# Mutating a minibinder against 7,8-dihydroneopterin aldolase

Target, bacterial 7,8-dihydroneopterin aldolase: MDSIRLKDIIVYGYYGASDPERQVGQRLLMDLELDVDLSEAAASDALVDTVSYEEIYVAAQQLAGGTRCRLLEHLAQRVIDGLLQHFPRLAGVEVSLRKMNLPFPNTCREVEVRLRRERRA

Starting minibinder: NEEEELIREAEESDDPVARVIGYKWRHSRKEYEEARRAGDEADAAFYRENMKEYRELYLKRRQ

Backbone model:
């Protein structure tokens, strides 16, 4: 399936399994992979035949930004559900959320949670 | 230096929120230094902003 990808979207909010972490605002990196048939838009050069990546970016910021969640899994599902609901042309959405600074002693570069959902028939 | 002293102070705090800030601050500094060595300007900028934010949050929290 054809796709549109948005990479390194910065979202800011209050995320974490522990109460102390949720009190500290943090920036996450979000990637989106949007499954969408682009053959019509590729042939027509018409905006109505595609999905606006500007509108996607704004929607993703509204769904994730400034929010409070315990689990990145839940935040990812919220973004997926909202994008599928708001953009009928999407056949599926994959969300990657990366926590780039961990709240404990570690040697990791990052933690990444990746969820993918297809539109239900 | 002053930054290392502040990070250590945060990590050793009795306040669990301050400890979270300290661990995230140290992580961001490590990644900033690695990004700088690799010439990854985008990553360096991301982590530099995190370091600034965590410094401000800790100093405000400590008050």
């Amino acid at each position: 399936m054809d796709s549109i990808r948005l990479k390194d979207i910065i979202v800011y909010g209050y995320y974490g399994a522990s109460d102390p972490e949720r009190q500290v605002g943090q920036r996450l990196l979000m990637d989106l992979e949007l499954d969408v048939d682009l053959s019509e838009a590729a042939a027509s050069d018409a905006l109505v035949d595609t999905v606006s990546y500007e509108e996607i970016y704004v929607a993703a910021q509204q769904l994730a930004g400034g929010t409070r969640c315990r689990l990145l899994e839940h935040l990812a599902q919220r973004v997926i559900d909202g994008l599928l609901q708001h953009f009928p042309r999407l056949a599926g959405v994959e969300v990657s959320l990366r926590k780039m600074n961990l709240p404990f002693p570690n040697t990791c570069r990052e933690v990444e949670v990746r969820l993918r959902r297809e539109r239900r028939a | 230096n002053e930054e290392e002293e502040l990070i250590r102070e945060a990590e050793e705090s009795d306040d669990p929120v301050a400890r979270v800030i300290g661990y995230k601050w140290r992580h961001s500094r490590k990644e900033y230094e690695e990004a700088r060595r690799a010439g990854d300007e985008a990553d360096a900028a991301f982590y530099r902003e995190n370091m600034k934010e965590y410094r401000e949050l800790y100093l405000k929290r400590r008050q």

All structures and outcomes below were computed, and none was confirmed by experiment.

## 1. L57S

The binder mutation L57S was predicted to be deleterious relative to the parent, meaning the best design so far, here the starting sequence. L57, in helix 3, had only grazed target V24, and serine made no steady contact. Nearby, binder E53 stopped packing on target Y12, although new polar contacts formed with target R27 and N101. These small shifts did not clearly explain the decline, and leucine was kept.

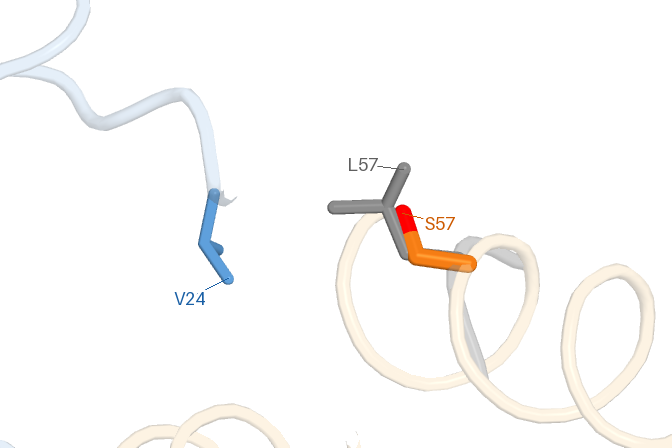
L57S beside target V24, with the old side chain in gray, the new one in orange and the target in blue. Throughout, dashed lines are the polar contacts of just the one model drawn; only those that persist from model to model count as bonds in the text.

## 2. K24M, H27T, E31D and E49R

With K24M, H27T, E31D and E49R together, the candidate ranked lower. In the parent's helix 2, K24 formed a salt bridge with target E21, H27 hydrogen-bonded to the backbone of target L102, C108 and R109, and E31 paired with target R109. The candidate docked differently, with M24 against target L63 and G66, T27 just reaching target R78, and neither D31 nor R49 in steady contact. Losing those polar anchors together may have released the original pose, and the candidate was discarded.

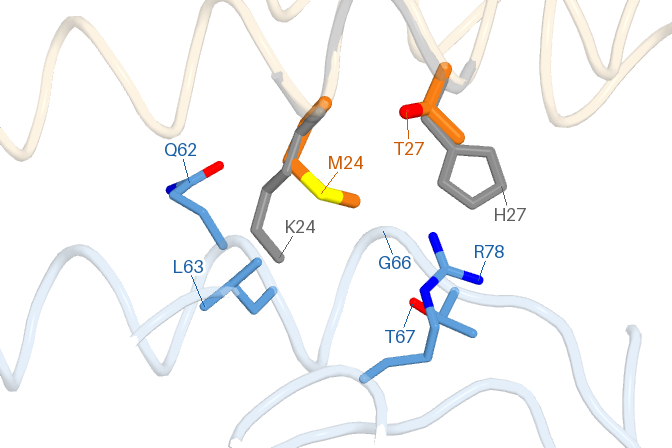
K24M and H27T near target L63, G66 and R78, with the old binder laid onto the new pose.

## 3. V20I, K24M, H27T and S28N

Combining V20I, K24M, H27T and S28N in helix 2 was computed to be strongly unfavorable. No reliable complex emerged, so the new side chains had no contacts to interpret. In the parent, V20 nestled among target P20, E21, V24 and P103, while S28 only brushed target N101. The K24 and H27 replacements shared with candidate 2 were plausible causes, but neither was isolated. The parent stood.

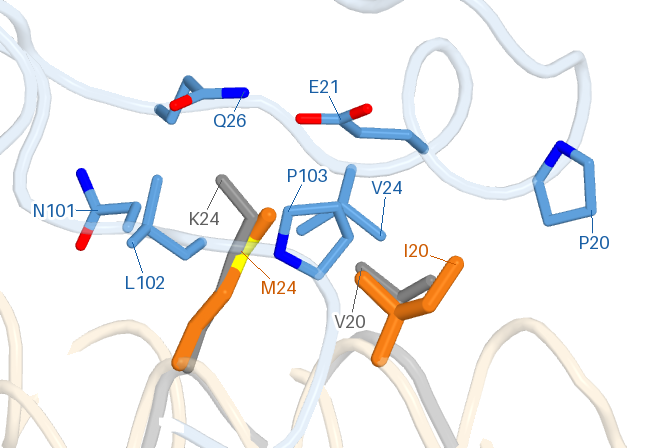
K24M and V20I with target P20, E21, V24, Q26, N101 and P103.

## 4. F46Q

Predicted affinity decreased with F46Q. The phenylalanine, in helix 3, had covered a strand surface formed by target I10, R27 and L29, along with the loop residue M100. Glutamine made only glancing contacts there, and binder E53 and Y54 lost their hydrogen bonds to target Y12 and N101, respectively. A polar amide was probably a poor cover for this largely hydrophobic patch, and F46 stayed.

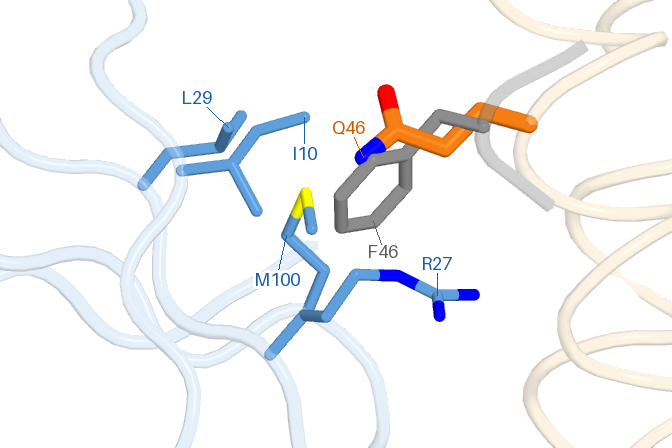
F46Q against target I10, R27, L29 and M100.

## 5. S28T, E31P, F46I and R61L

The candidate carrying S28T, E31P, F46I and R61L ranked far lower. T28 gained a hydrogen bond to target N101, but P31 gave up the salt bridge to target R109, and I46 packed only on target I10 and L29. Position 61 lost a faint contact with target Q23. Proline lacks a backbone NH and may have distorted helix 2, although its share of the loss could not be separated. None of these mutations was retained.

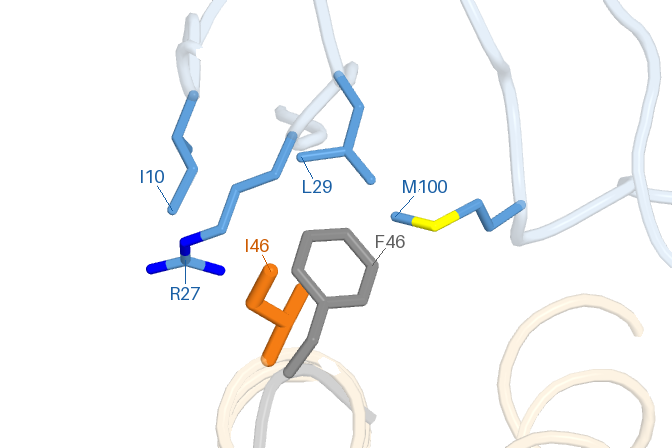
F46I with target I10, R27, L29 and M100.

## 6. E31L

E31L was predicted to be beneficial. Leucine surrendered the glutamate's salt bridge with target R109, yet still packed against that residue and also reached target M100. Binder H27 began packing on the same methionine and lost its hydrogen bond to target N106, while binder K30 gained one to the backbone of target T107. Covering nonpolar surface was apparently worth more here than the ion pair. This candidate became the parent.

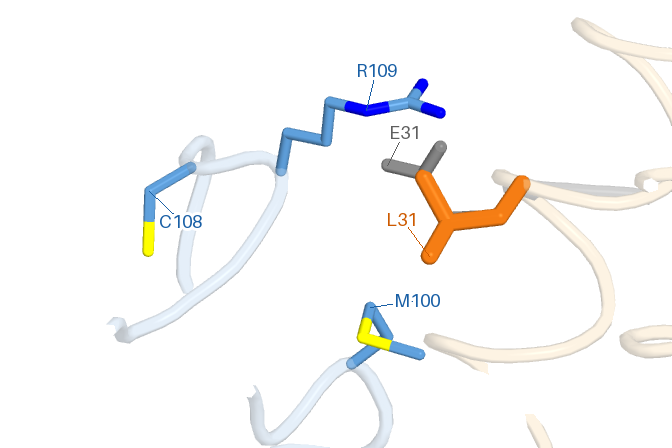
E31L beside target M100, C108 and R109.

## 7. K24E

The charge reversal K24E was computed to be highly unfavorable. The lysine had paired with target E21, hydrogen-bonded to target Q26 and the backbone of target N101, and packed on target P103. With glutamate, no dependable pose was found. A carboxylate would be expected to repel target E21 and could not replace lysine as a hydrogen-bond donor. K24 was kept.

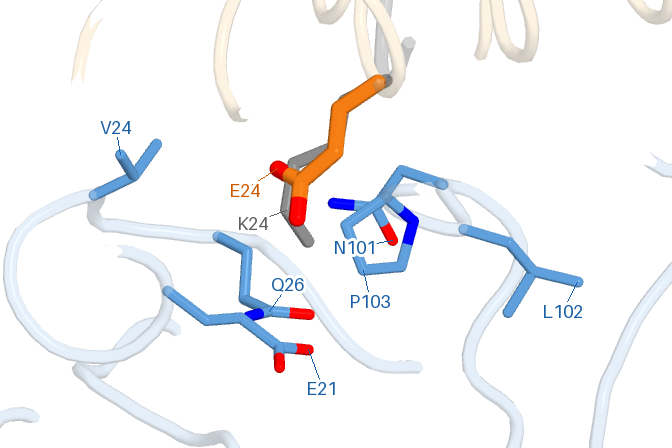
K24E among target E21, V24, Q26, N101, L102 and P103.

## 8. I21L, K24R, L31R and Y54F

Predicted affinity fell sharply when I21L, K24R, L31R and Y54F were combined. L21 still packed on target V24. R24 preserved the salt bridge with target E21, but its hydrogen bonds went to the backbone of target E21, V24 and G25 instead of to target Q26 and N101. R31 lost the packing on target M100 and placed a positive charge against target R109, while F54 lacked the hydroxyl to hydrogen-bond with target N101. Any of these differences could have contributed, and the parent was unchanged.

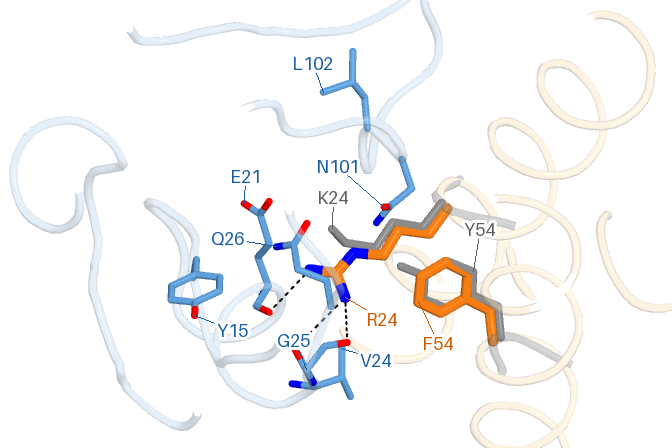
K24R and Y54F near target E21, V24, G25, Q26 and N101.

## 9. K30R

With K30R, the candidate ranked higher. The lysine in helix 2 had hydrogen-bonded to the backbone of target T107. Arginine packed on that residue and hydrogen-bonded to both the side chain and backbone of target N106, as well as the backbone of target C108. Binder H27 also recovered its bond to target N106. The broad guanidinium group, with its several donors, seemed well matched to this loop, and R30 was carried forward.

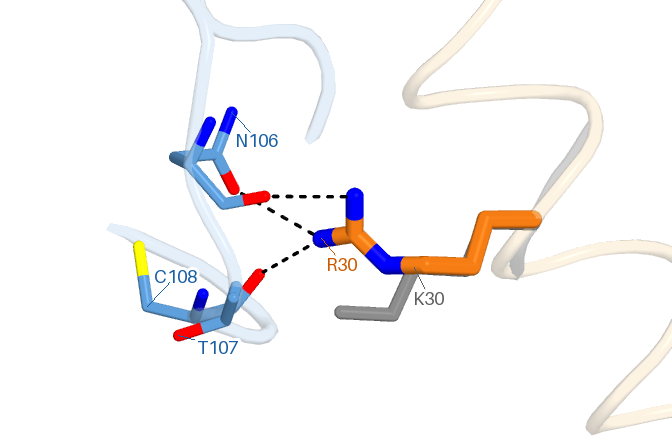
K30R alongside target N106, T107 and C108.

## 10. V17S, H27R, N50D and Y54R

Together, V17S, H27R, N50D and Y54R were predicted to be severely deleterious. The complex could not be modelled with confidence. In the parent, V17 packed on target P20 and Q23, H27 gripped the target loop from M100 to R109, and N50 and Y54 hydrogen-bonded to target R27 and N101, respectively. With changes spread across both contacting helices, the cause could not be assigned, and all were dropped.

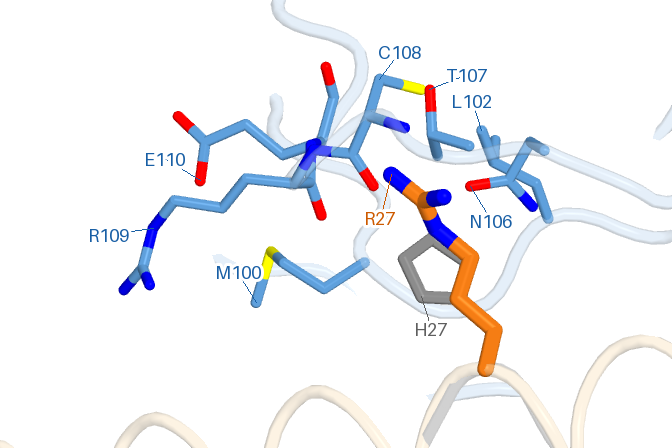
H27R near target M100, L102, N106, C108 and R109, with the variant laid onto the parent's pose.

## 11. D14E

D14E was predicted to be neutral. This position lay in a binder loop, where neither aspartate nor glutamate made steady contact with the target. Lengthening a side chain away from the interface while preserving its charge presumably changed little, and the parent kept D14.

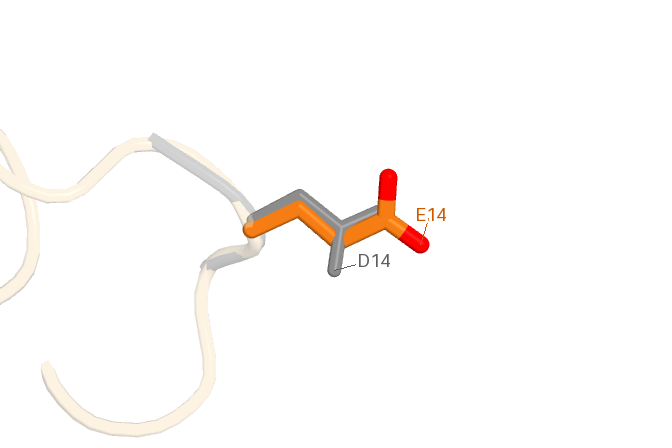
D14E, with no target residue close enough to be drawn.

## 12. S28N, D43A, E49W and E53D

Predicted affinity increased with the combination of S28N, D43A, E49W and E53D. Where serine had only brushed target N101, N28 hydrogen-bonded to it and to the backbone of target M100. Binder H27 also gained a bond to that backbone, while losing contacts with target N101 and N106. A43 gave up a marginal contact with target R109.

In helix 3, W49 packed on target R27, which glutamate had scarcely reached, and D53 traded contacts with target Y12 for a salt bridge to the same arginine. An aromatic face and a carboxylate both complement arginine, which may explain part of the gain, but no mutation could be credited alone. All four entered the new parent.

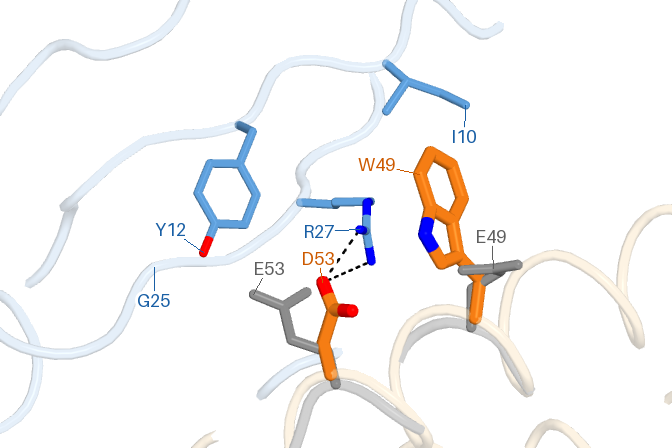
E53D and E49W with target I10, Y12, G25 and R27.

## 13. V20F

The candidate with V20F ranked much lower. Valine had fitted between target P20, E21, V24 and P103, whereas phenylalanine yielded no trustworthy pose. The ring was probably too large for this recess between the target's helix and loops. Valine was retained.

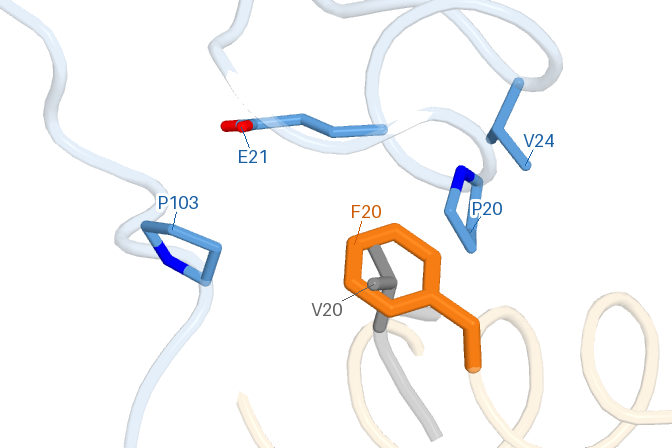
V20F among target P20, E21, V24 and P103.

## 14. V20F, H27V, R30K and W49R

The set V20F, H27V, R30K and W49R was computed to be very unfavorable. Again the binder could not be placed reliably. The mutations replaced H27 and R30, which held the target's loop backbone, and W49, which packed on target R27. Because V20F alone had already abolished the pose, this candidate revealed little about the other three, and it was set aside.

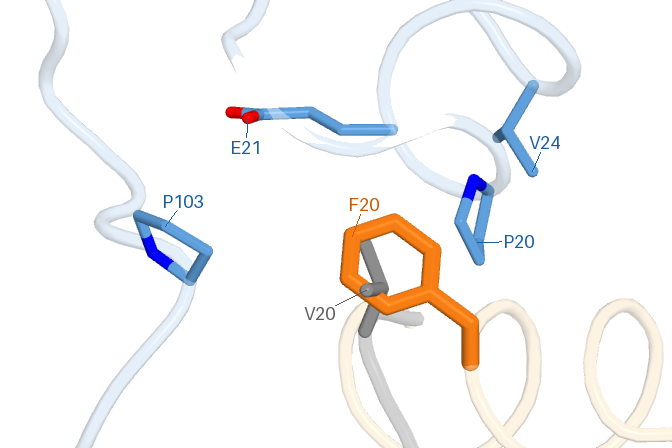
V20F in this combination, with target P20, E21, V24 and P103.

## 15. H27D, R30S, W49Q and L57M

H27D, R30S, W49Q and L57M together produced a large decrease in predicted affinity. Of the histidine's backbone hydrogen bonds, D27 kept only the one to target L102, and S30 lost steady contact with the target altogether. Q49 still packed on target R27, and M57 remained peripheral, near target Y12, V24 and G25. The weakened hold on the target loop from M100 to R109 was the likeliest explanation. The parent remained in place.

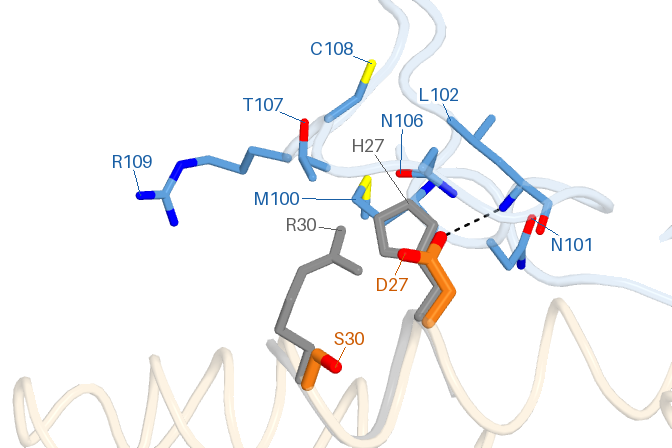
H27D and R30S facing target M100, L102, N106, T107, C108 and R109.

## 16. F46L

F46L left predicted affinity essentially unchanged. Leucine packed on target L29 but not on target I10, R27 or M100. Elsewhere, binder K24 lost both its hydrogen bond to the backbone of target N101 and its proximity to the like-charged target K99. The contrast with glutamine, tested in an earlier parent, suggested that hydrophobic character mattered more than aromaticity here. With no gain, F46 was kept.

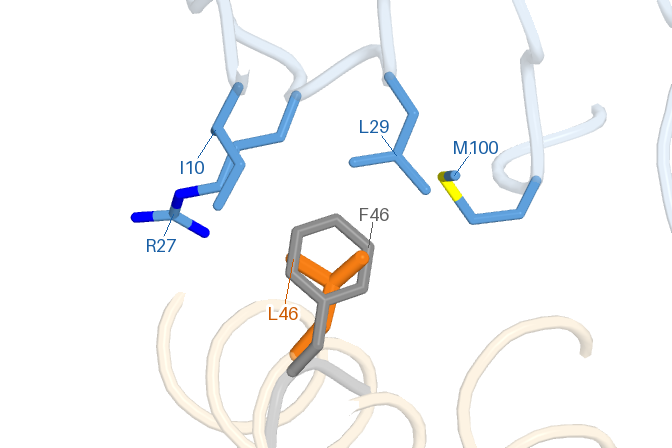
F46L with target I10, R27, L29 and M100.

## 17. P16L

The effect of P16L was computed to be neutral. Near the start of helix 2, proline and leucine both packed on target P20. Either nonpolar side chain appeared adequate for this edge contact, and the parent retained proline.

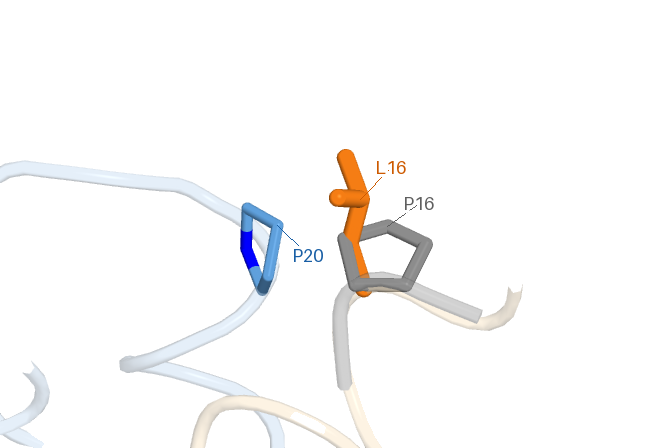
P16L next to target P20.

## 18. Y54Q

Y54Q was predicted to be deleterious. The tyrosine in helix 3 had packed on target V24 and N101 and hydrogen-bonded to the latter, whereas glutamine only skimmed target N101. Binder V20 also lost its packing on target V24, and binder K24 its bond to the backbone of target N101, although binder H27 regained some contacts. Glutamine could form hydrogen bonds but probably lacked the reach and flat surface needed here. Y54 stayed.

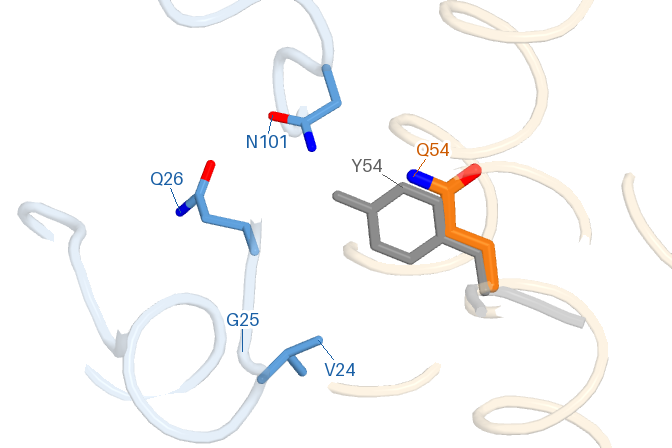
Y54Q near target V24, G25, Q26 and N101.

## 19. Y23W, E34N, F46I and Y54L

With Y23W, E34N, F46I and Y54L, the candidate ranked far lower. W23 packed on target P103 and F104 but lost target P105, and N34 forfeited the glutamate's salt bridge with target R109. I46 kept the packing on target I10, L29 and M100 but not R27, while L54 made only faint contact with target V24 and N101. Several losses may have added up, and the candidate was not adopted.

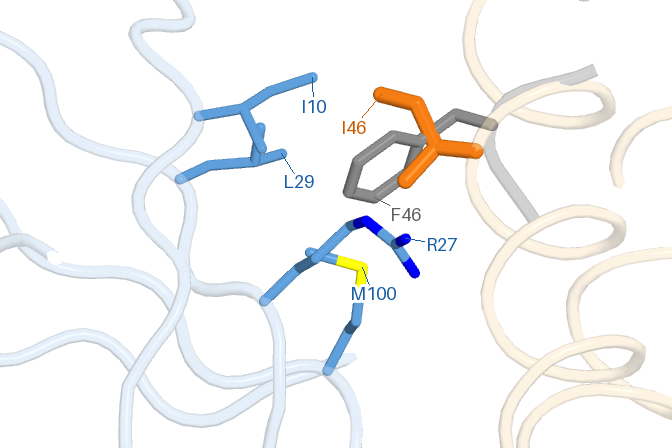
F46I in this combination, beside target I10, R27, L29 and M100.

## The best design and what the target favors

Candidate 12 was the best overall, carrying S28N, K30R, E31L, D43A, E49W and E53D. It ranked far higher than the starting design, and its interface was predicted with confidence.

Final sequence: NEEEELIREAEESDDPVARVIGYKWRHNRRLYEEARRAGDEAAAAFYRWNMKDYRELYLKRRQ

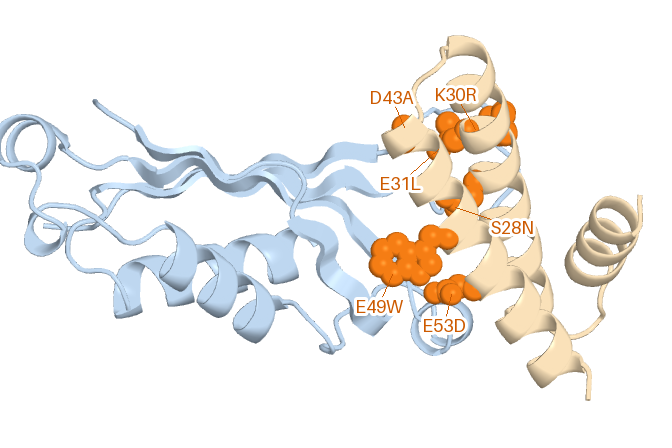
The final complex, with the target in pale blue, the binder in pale orange and the side chains that differ from the start as orange spheres.

In binder helix 2, the predictions favored a compact valine at position 20 and a lysine at 24 to pair with target E21. Along the target loop from M100 to R109, they favored arginine at 30 for backbone hydrogen bonds and leucine at 31 for nonpolar packing. Binder H27 sat at the center of this network, and every candidate replacing it ranked lower, although it was never mutated alone.

In helix 3, the predictions favored phenylalanine or leucine at 46 over the hydrophobic patch around target L29, and tyrosine at 54 against target V24 and N101. Binder W49 and D53, both engaging target R27, were supported only as a group with N28 and A43.

The clearest changes to avoid, according to the predictions, were a bulky ring at binder position 20 and a negative charge at 24, followed by glutamine at 46 or 54 and serine at 57.